# Reshaping a nanobody against a Phaeobacter toxin

A tryptophan stands out from a helix of the target, a toxin from Phaeobacter, with leucines and acidic side chains nearby and a strand alongside. The binder is a nanobody, numbered sequentially along its chain rather than by an antibody scheme. All structures and binding effects here are inferred by computation, not observed.

Target sequence: MGQPDPLSLYLTPKAQSDLEEVWLYSVRTWGREQADLYLDTLEQVFETLCYLPELAREYTEISPAVRMHQTGQHVVIYQAQADHLAVIRILGVRQNWRGVIRALDA

Starting binder: QVQLQESGGGLVQAGGSLRLSCAASGRLIERMVIGWFRKAPGKEREFVAAINWKGGTEYYADSVKGRFAFSRDNAKNTVYLQMNSLKPEDTAVYYCVAAWGAGWGYGEPEGYKYWGQGTQVTVSS

The predicted pose of the binder on its target:
């Protein structure tokens, strides 16, 4: 049985900013080489979610609901749309990401 | 931050050619989609073309397919848009744009975080 085609990836402008901040922090903390490897890991997570958009459960306490996938030191906040995977935010696991998620509903 | 600088605009007769350049600087540019939008007076911004830097996948608006083509110089972090068989309808300010992303929404201006200042292209009859 063949695999279905993956969703196309979309990062919101805020998610793009989040990813830049992740890279900057990683460079300052671990150096350029490790930061690039970590970003490659995050990009591979995005690809995985494009193939398996329902991998994470929906967090339905907000409208519209989001899905949350933890990888490494970050949580990827996303929605699976009909024709694309929308990455909404990429937040540190130590951040108050629960507060950020509730602000999305506001 | 990413900075984008367009060049290569100008005045040309219909049927002629121009080559636009977009020199990109900043971190992570090699992981981005780079492209072009255009704005004509009285019209909304219109998608022209985009290229996924790493994979080289190219996207074109239907109105420019077959006439416009990308090339790039990775050493200079520069993309080029060769515009052939130009028509008066191609007259606009052309903006270089960049975003992190794969391919969905490449035609939507809201998906692009970074914008250049624009270069004028004028195609006379």
């Amino acid at each position: 049985m063949g695999q279905p085609d993956p969703l196309s990836l979309y990062l919101t402008p805020k998610a793009q900013s989040d990813l830049e901040e992740v890279w900057l922090y990683s460079v300052r903390t671990w150096g350029r080489e490790q930061a690039d490897l970590y970003l490659d890991t995050l990009e591979q997570v995005f690809e995985t979610l494009c193939y398996l958009p329902e991998l994470a459960r929906e967090y339905t306490e907000i409208s519209p609901a989001v899905r949350m996938h933890q990888t490494g030191q970050h949580v990827v906040i996303y929605q699976a749309q009909a024709d694309h995977l929308a990455v909404i935010r990429i937040l540190g696991v130590r951040q108050n990401w629960r507060g950020v998620i509730r602000a999305l509903d506001a | 931050q990413v900075q984008l600088q367009e060049s290569g605009g100008g005045l040309v007769q219909a049927g002629g050619s121009l080559r636009l350049s977009c020199a990109a600087s900043g971190r992570l540019i090699e992981r981005m989609v780079i492209g072009w939008f255009r704005k004509a007076p009285g019209k909304e911004r219109e998608f022209v073309a985009a290229i996924n830097w790493k994979g080289g996948t190219e996207y074109y608006a239907d109105s420019v397919k077959g006439r416009f083509a990308f090339s790039r110089d990775n050493a200079k972090n520069t993309v080029y848009l060769q515009m052939n068989s130009l028509k008066p309808e191609d007259t606009a300010v052309y903006y270089c744009v960049a975003a992190w992303g794969a391919g969905w929404g490449y035609g939507e201006p809201e998906g692009y975080k970074y914008w250049g200042q624009g270069t004028q292209v004028t195609v006379s009859s």

Each round tests substitutions against the working design, the best so far.

## Round 1: W104E/K113L

In CDR3, Trp104 rests against the target's Ser8, Tyr10, Asp83 and His84, while Lys113 bonds to its Ser17 and Glu20. Would W104E/K113L change binding?

No, the prediction is essentially unchanged. Glu104 hydrogen-bonds to the target's Ser8 and Leu113 meets its Pro13 and Gln16, perhaps offsetting the losses.

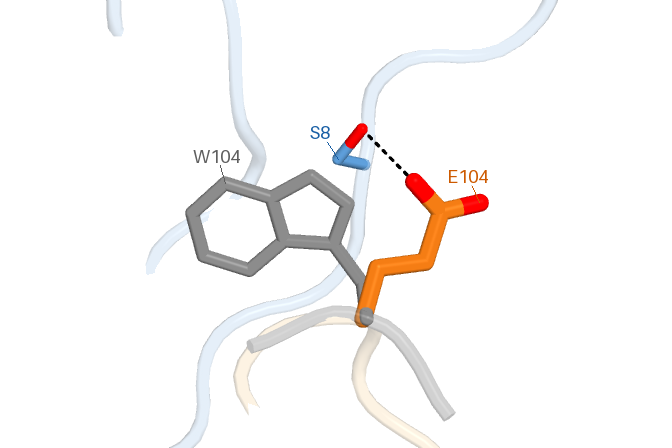
W104E near Ser8, with the old side chain gray, the new one orange and target residues blue. In every panel, a dashed line is a polar contact in that particular model; the text follows the consensus of the predictions, so the two can differ.

## Round 2: W104L/G111A

Trp104 covers the target's Tyr10, and CDR3's Gly111 makes a backbone hydrogen bond to its Gln16. In what direction, if any, would W104L/G111A move binding?

Predicted binding stays put. Leu104 only grazes the target's Leu9, but Ala111 keeps the backbone bond and reaches Tyr10. The large ring at 104 seems dispensable.

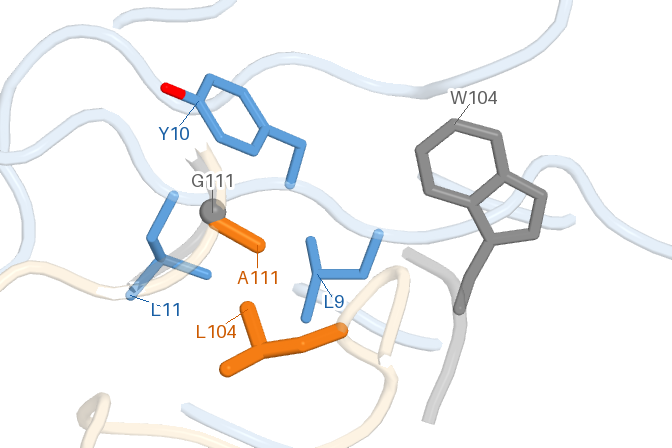
W104L/G111A beside the target's Leu9, Tyr10 and Leu11.

## Round 3: R31K/A102K/G111F

CDR1's Arg31 lies on the target's Leu39 and forms salt bridges with Asp40 and Glu43. In CDR3, Ala102 brushes the target's Leu9 and Gly111 bonds to Gln16. Does R31K/A102K/G111F weaken or strengthen the association?

It is predicted to weaken it. No reliable pose emerges, and no single substitution can be blamed.

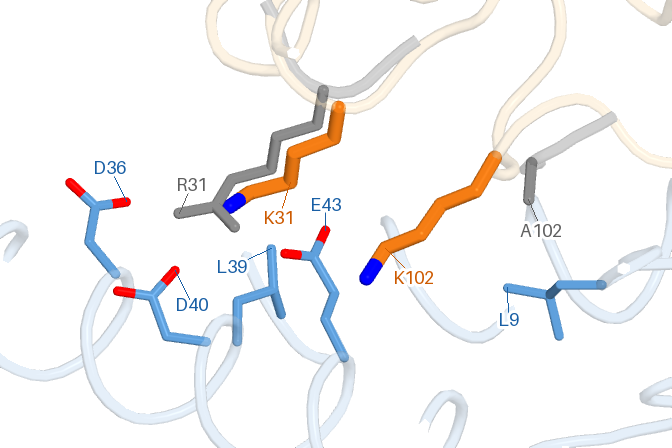
R31K/A102K laid onto the earlier pose, near the target's Leu9, Asp40 and Glu43.

## Round 4: K54R

CDR2's Lys54 has no consistent target contact. Say we introduce K54R: gain, loss or no real change?

No real change is predicted. Arg54 pairs with the target's Asp40 and Glu43, but exposed salt bridges often barely repay the cost of shedding water.

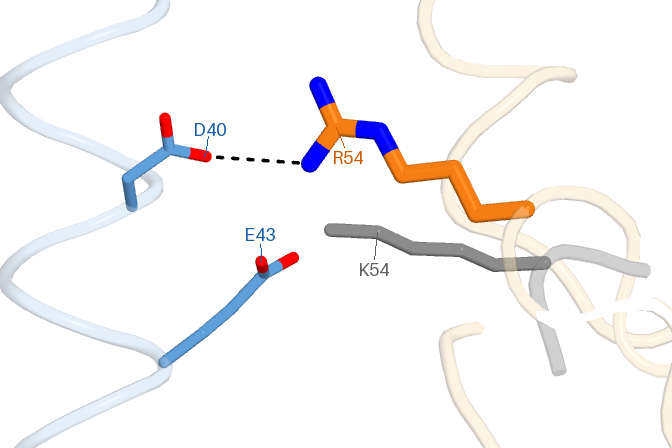
K54R beside the target's Asp40 and Glu43.

## Round 5: G111R/Y114N

In CDR3, Gly111 hydrogen-bonds to the target's Gln16, and Tyr114 to its Glu20. How does binding shift, if at all, with G111R/Y114N?

Computed binding holds level. Arg111 retains the backbone bond and leans on the target's Tyr10, possibly compensating for Asn114, which finds no lasting partner.

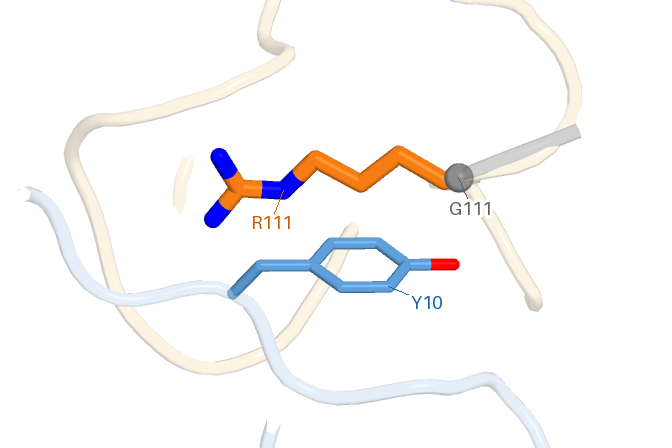
G111R beside the target's Tyr10.

## Round 6: R27K

CDR1's Arg27 lies against the target's Trp23. Does R27K weaken or strengthen binding?

Neither, by prediction. Lys27 rests on the same ring, suggesting that either long, positive side chain serves.

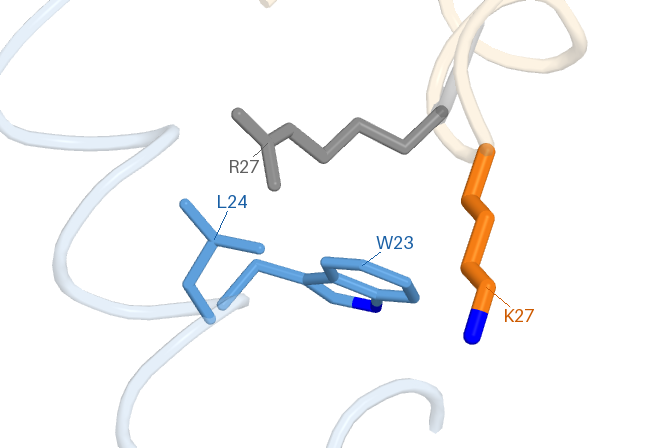
R27K near the target's Trp23 and Leu24.

## Round 7: R31G

Arg31 spans the target's Leu39, Asp40 and Glu43. Would R31G leave the nanobody binding any differently?

Yes, more weakly in the prediction, and without a trustworthy pose. Glycine offers neither charge nor a side chain to pack, so the arginine looks like an anchor.

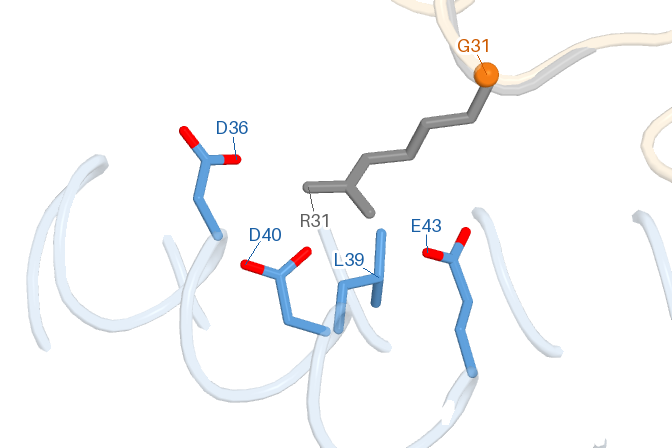
R31G laid onto the earlier pose, facing the target's Asp36, Leu39, Asp40 and Glu43.

## Round 8: A99M

CDR3's Ala99 only skims the target's Gln16. Which way, if any, would A99M move binding?

Sharply upward, in the prediction, and Met99 joins the working design. It too only skims Gln16, so contacts do not explain the gain. Methionine might support the loop's shape.

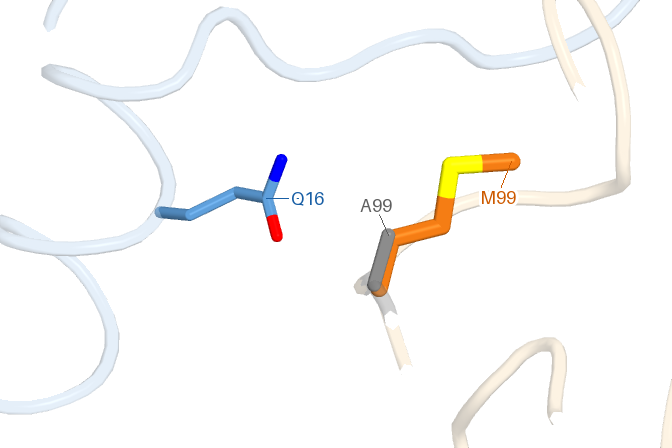
A99M near the target's Gln16.

## Round 9: G55S

CDR2's Gly55 has no regular contact with the target. Does G55S weaken or strengthen the association?

It weakens the modelled association. Ser55 finds no partner either, leaving the cause unclear, though the loop may need a backbone shape that glycine adopts more easily.

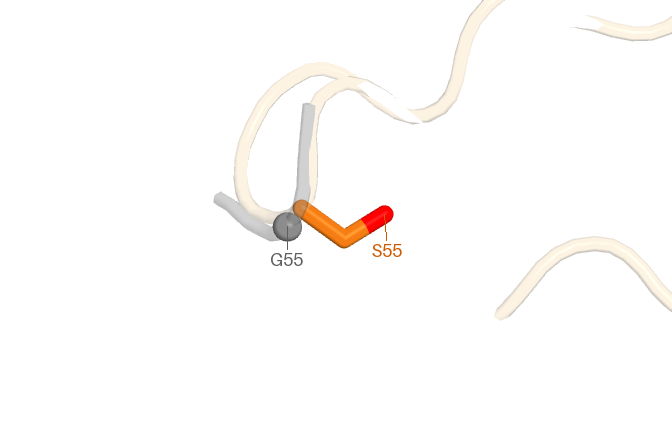
G55S, with no target residue close enough to draw.

## Round 10: L28T/W100S

CDR1's Leu28 touches the target's Trp23, while CDR3's Trp100 nestles among its Leu11, Gln16, Leu19 and Leu39. Say we make L28T/W100S: gain, loss or no real change?

A predicted loss, with a shifted pose. Thr28 meets the target's Glu20 and Leu24. Ser100 bonds to Gln16 and Glu20 but abandons all three leucines, the likelier cause, although neither substitution is isolated.

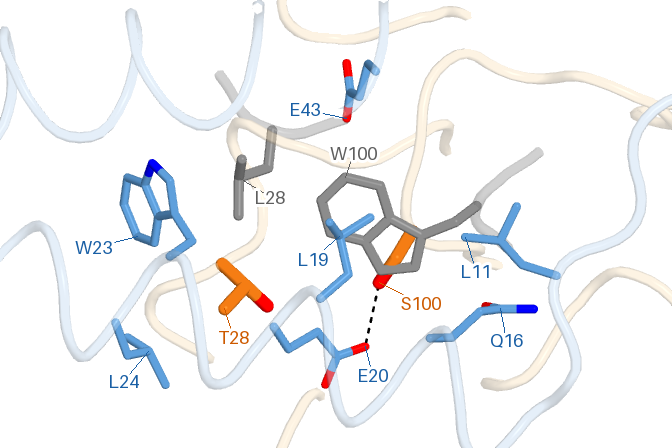
L28T/W100S among the target's Leu11, Gln16, Leu19, Glu20, Trp23 and Leu24.

## Round 11: W100F/G101R/G111A

Trp100 covers the target's leucine patch, Gly101 grazes its Leu9 and Leu11, and Gly111 bonds to Gln16. How does binding shift, if at all, with W100F/G101R/G111A?

Predicted binding shifts downward. Arg101 pairs with the target's Glu43 and Ala111 reaches Tyr10, but Phe100 misses Leu39 and the binder's Ala102 loses a backbone bond to Leu9. A smaller ring or a disturbed loop could be responsible.

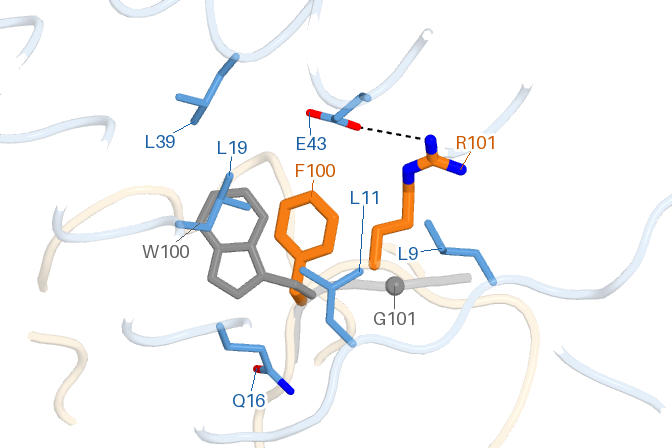
W100F/G101R near the target's Leu11, Leu19, Leu39 and Glu43.

## Round 12: K54R/W104T/G111L

Lys54 now pairs with the target's Glu43, Trp104 lies across its Ser8, Tyr10, Asp83 and His84, and Gly111 bonds to Gln16. Does K54R/W104T/G111L weaken or strengthen binding?

It strengthens predicted binding, and all three are kept. Arg54 pairs with the target's Asp40, Leu111 covers Tyr10, and Thr104 hydrogen-bonds to the backbone of Leu9. Pairing with this strand edge plausibly helps, but the credit cannot be divided.

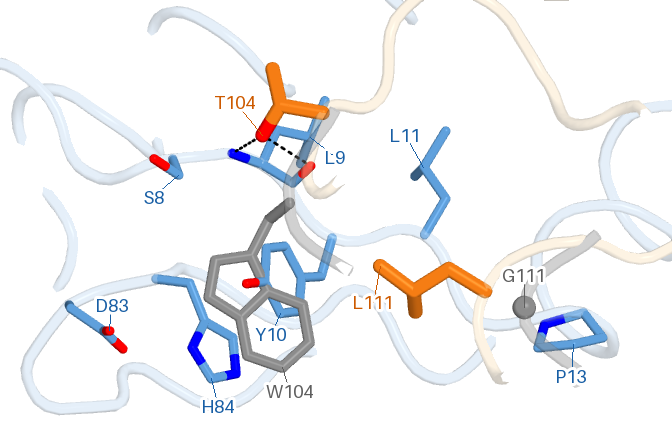
W104T/G111L along the target's Ser8, Leu9 and Tyr10.

## Round 13: R27Y/R54L/L111I

Arg27 touches the target's Trp23, Arg54 pairs with its Asp40, and Leu111 rests on Tyr10. Would R27Y/R54L/L111I make any difference?

Yes, weaker binding is expected. Tyr27 adds contact with the target's Leu24 and Ile111 behaves like leucine, but Leu54 loses the salt bridge. Removing positive charges near an acidic surface may be the cost.

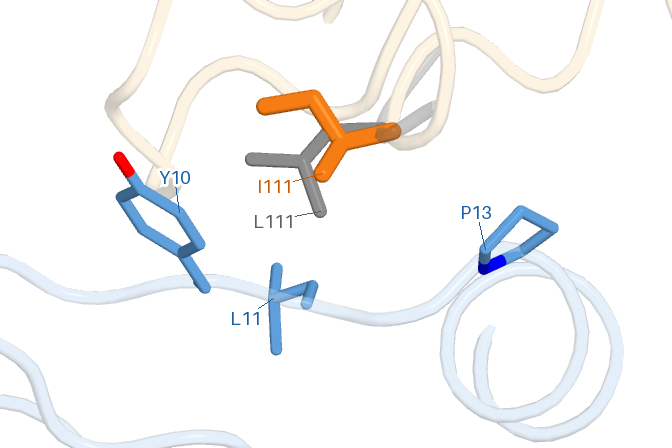
L111I beside the target's Tyr10, Leu11 and Pro13.

## Round 14: L111A/K113L

Leu111 rests on the target's Tyr10, while Lys113 lies along its Pro13 and Gln16 and bonds to Ser17 and Glu20. In what direction, if any, would L111A/K113L move binding?

Downward, by computation. Ala111 still reaches Tyr10, but Leu113 cannot make the polar bonds. That may explain the drop, although K113L was tolerated alongside W104E in round 1.

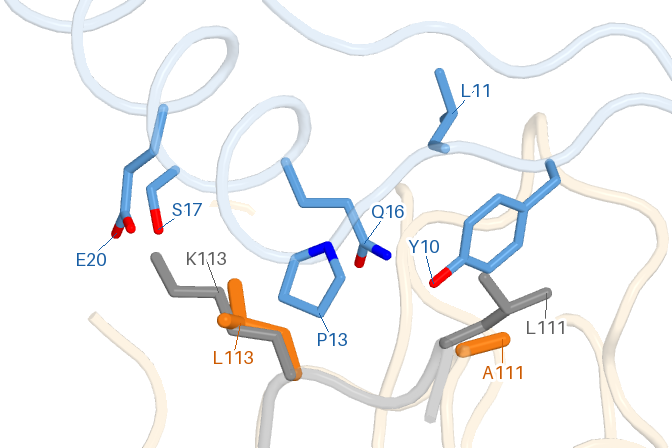
L111A/K113L near the target's Tyr10, Pro13, Ser17 and Glu20.

## Round 15: L28T/L111A

Leu28 sits against the target's Glu20 and Trp23, and Leu111 against its Tyr10. Does L28T/L111A weaken or strengthen the association?

It strengthens the modelled association, and both carry forward. Ala111 leaves Tyr10 but keeps its Gln16 bond. Thr28 hydrogen-bonds to the target's Glu20 while touching Trp23 and Leu24, so a small, partly polar residue seems to suit this mixed surface. Both substitutions appeared in earlier losses, which suggests that their companions mattered.

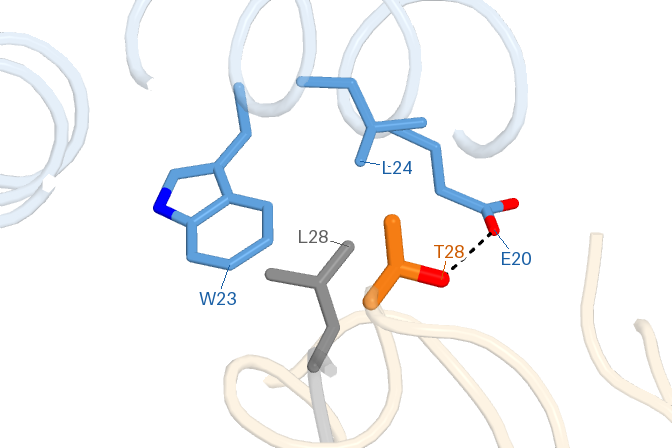
L28T against the target's Glu20, Trp23 and Leu24.

## Round 16: R31K

Arg31 now touches the target's Trp23 and forms salt bridges with Asp36, Asp40 and Glu43. Say we introduce R31K alone: gain, loss or no real change?

A large predicted loss, with no dependable pose. Charge is evidently not enough: arginine's broad guanidinium group can probably engage several carboxylates in a way that lysine's amine cannot.

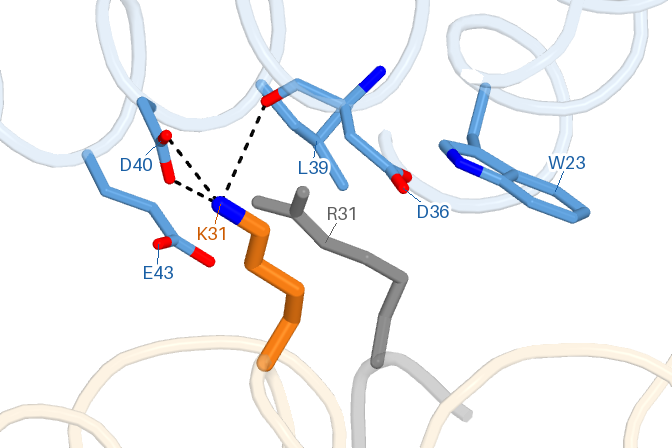
R31K near the target's Trp23, Asp36, Asp40 and Glu43.

## Round 17: T28L/T104G

Thr28 hydrogen-bonds to the target's Glu20, and Thr104 to its Leu9 backbone. How does binding shift, if at all, with T28L/T104G?

It shifts downward in the prediction. Leu28 keeps the packing and Gly104 the backbone pairing, but both threonine hydroxyls and their hydrogen bonds disappear. Either loss could matter.

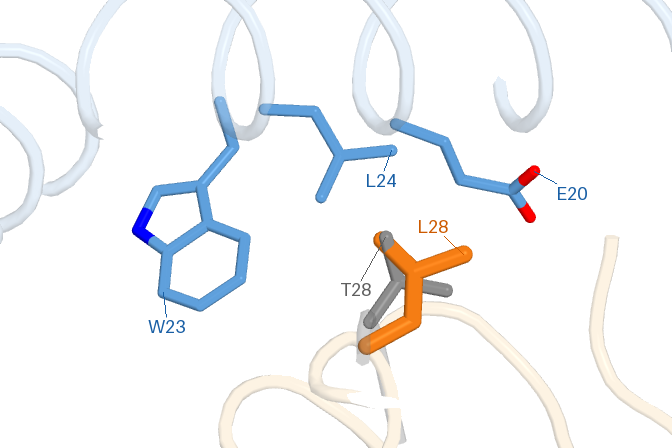
T28L beside the target's Glu20, Trp23 and Leu24.

## What the target wants

The best design comes from round 15. It carries L28T/K54R/A99M/W104T/G111A and is predicted to bind far better than the start, with a confidently modelled interface.

Final binder: QVQLQESGGGLVQAGGSLRLSCAASGRTIERMVIGWFRKAPGKEREFVAAINWRGGTEYYADSVKGRFAFSRDNAKNTVYLQMNSLKPEDTAVYYCVAMWGAGTGYGEPEAYKYWGQGTQVTVSS

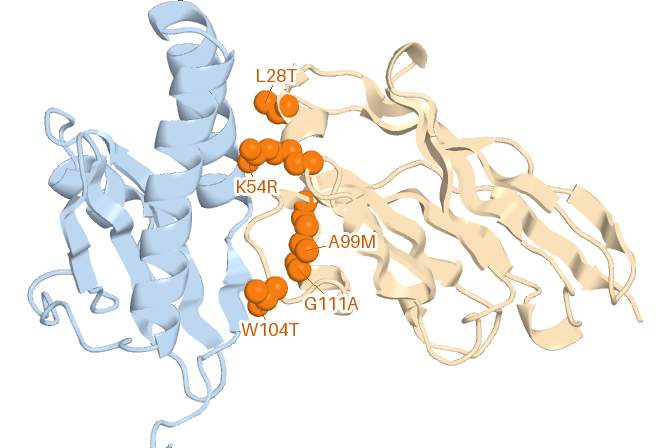
The final complex, target pale blue and binder pale orange, with changed side chains as orange spheres.

The predictions favor arginine at binder position 31, facing the target's Asp36, Asp40 and Glu43, and tryptophan at 100, covering its Leu11, Leu19, Trp23 and Leu39. Methionine at 99 brings the largest predicted gain, for reasons the contacts leave open.

Around that core, with evidence mostly from combined substitutions, they favor hydrogen-bonding partners: Thr28 and Lys113 for the target's Glu20, Thr104 for its Leu9 backbone, and a positive residue at 54 for the acidic patch. Position 111 keeps its backbone bond to the target's Gln16 with varied side chains, and 27 accepts arginine or lysine.

They argue against replacing Arg31, even with lysine, and against serine in place of Gly55. More tentatively, they disfavor shrinking Trp100 or trading the final design's polar contacts for purely hydrophobic ones.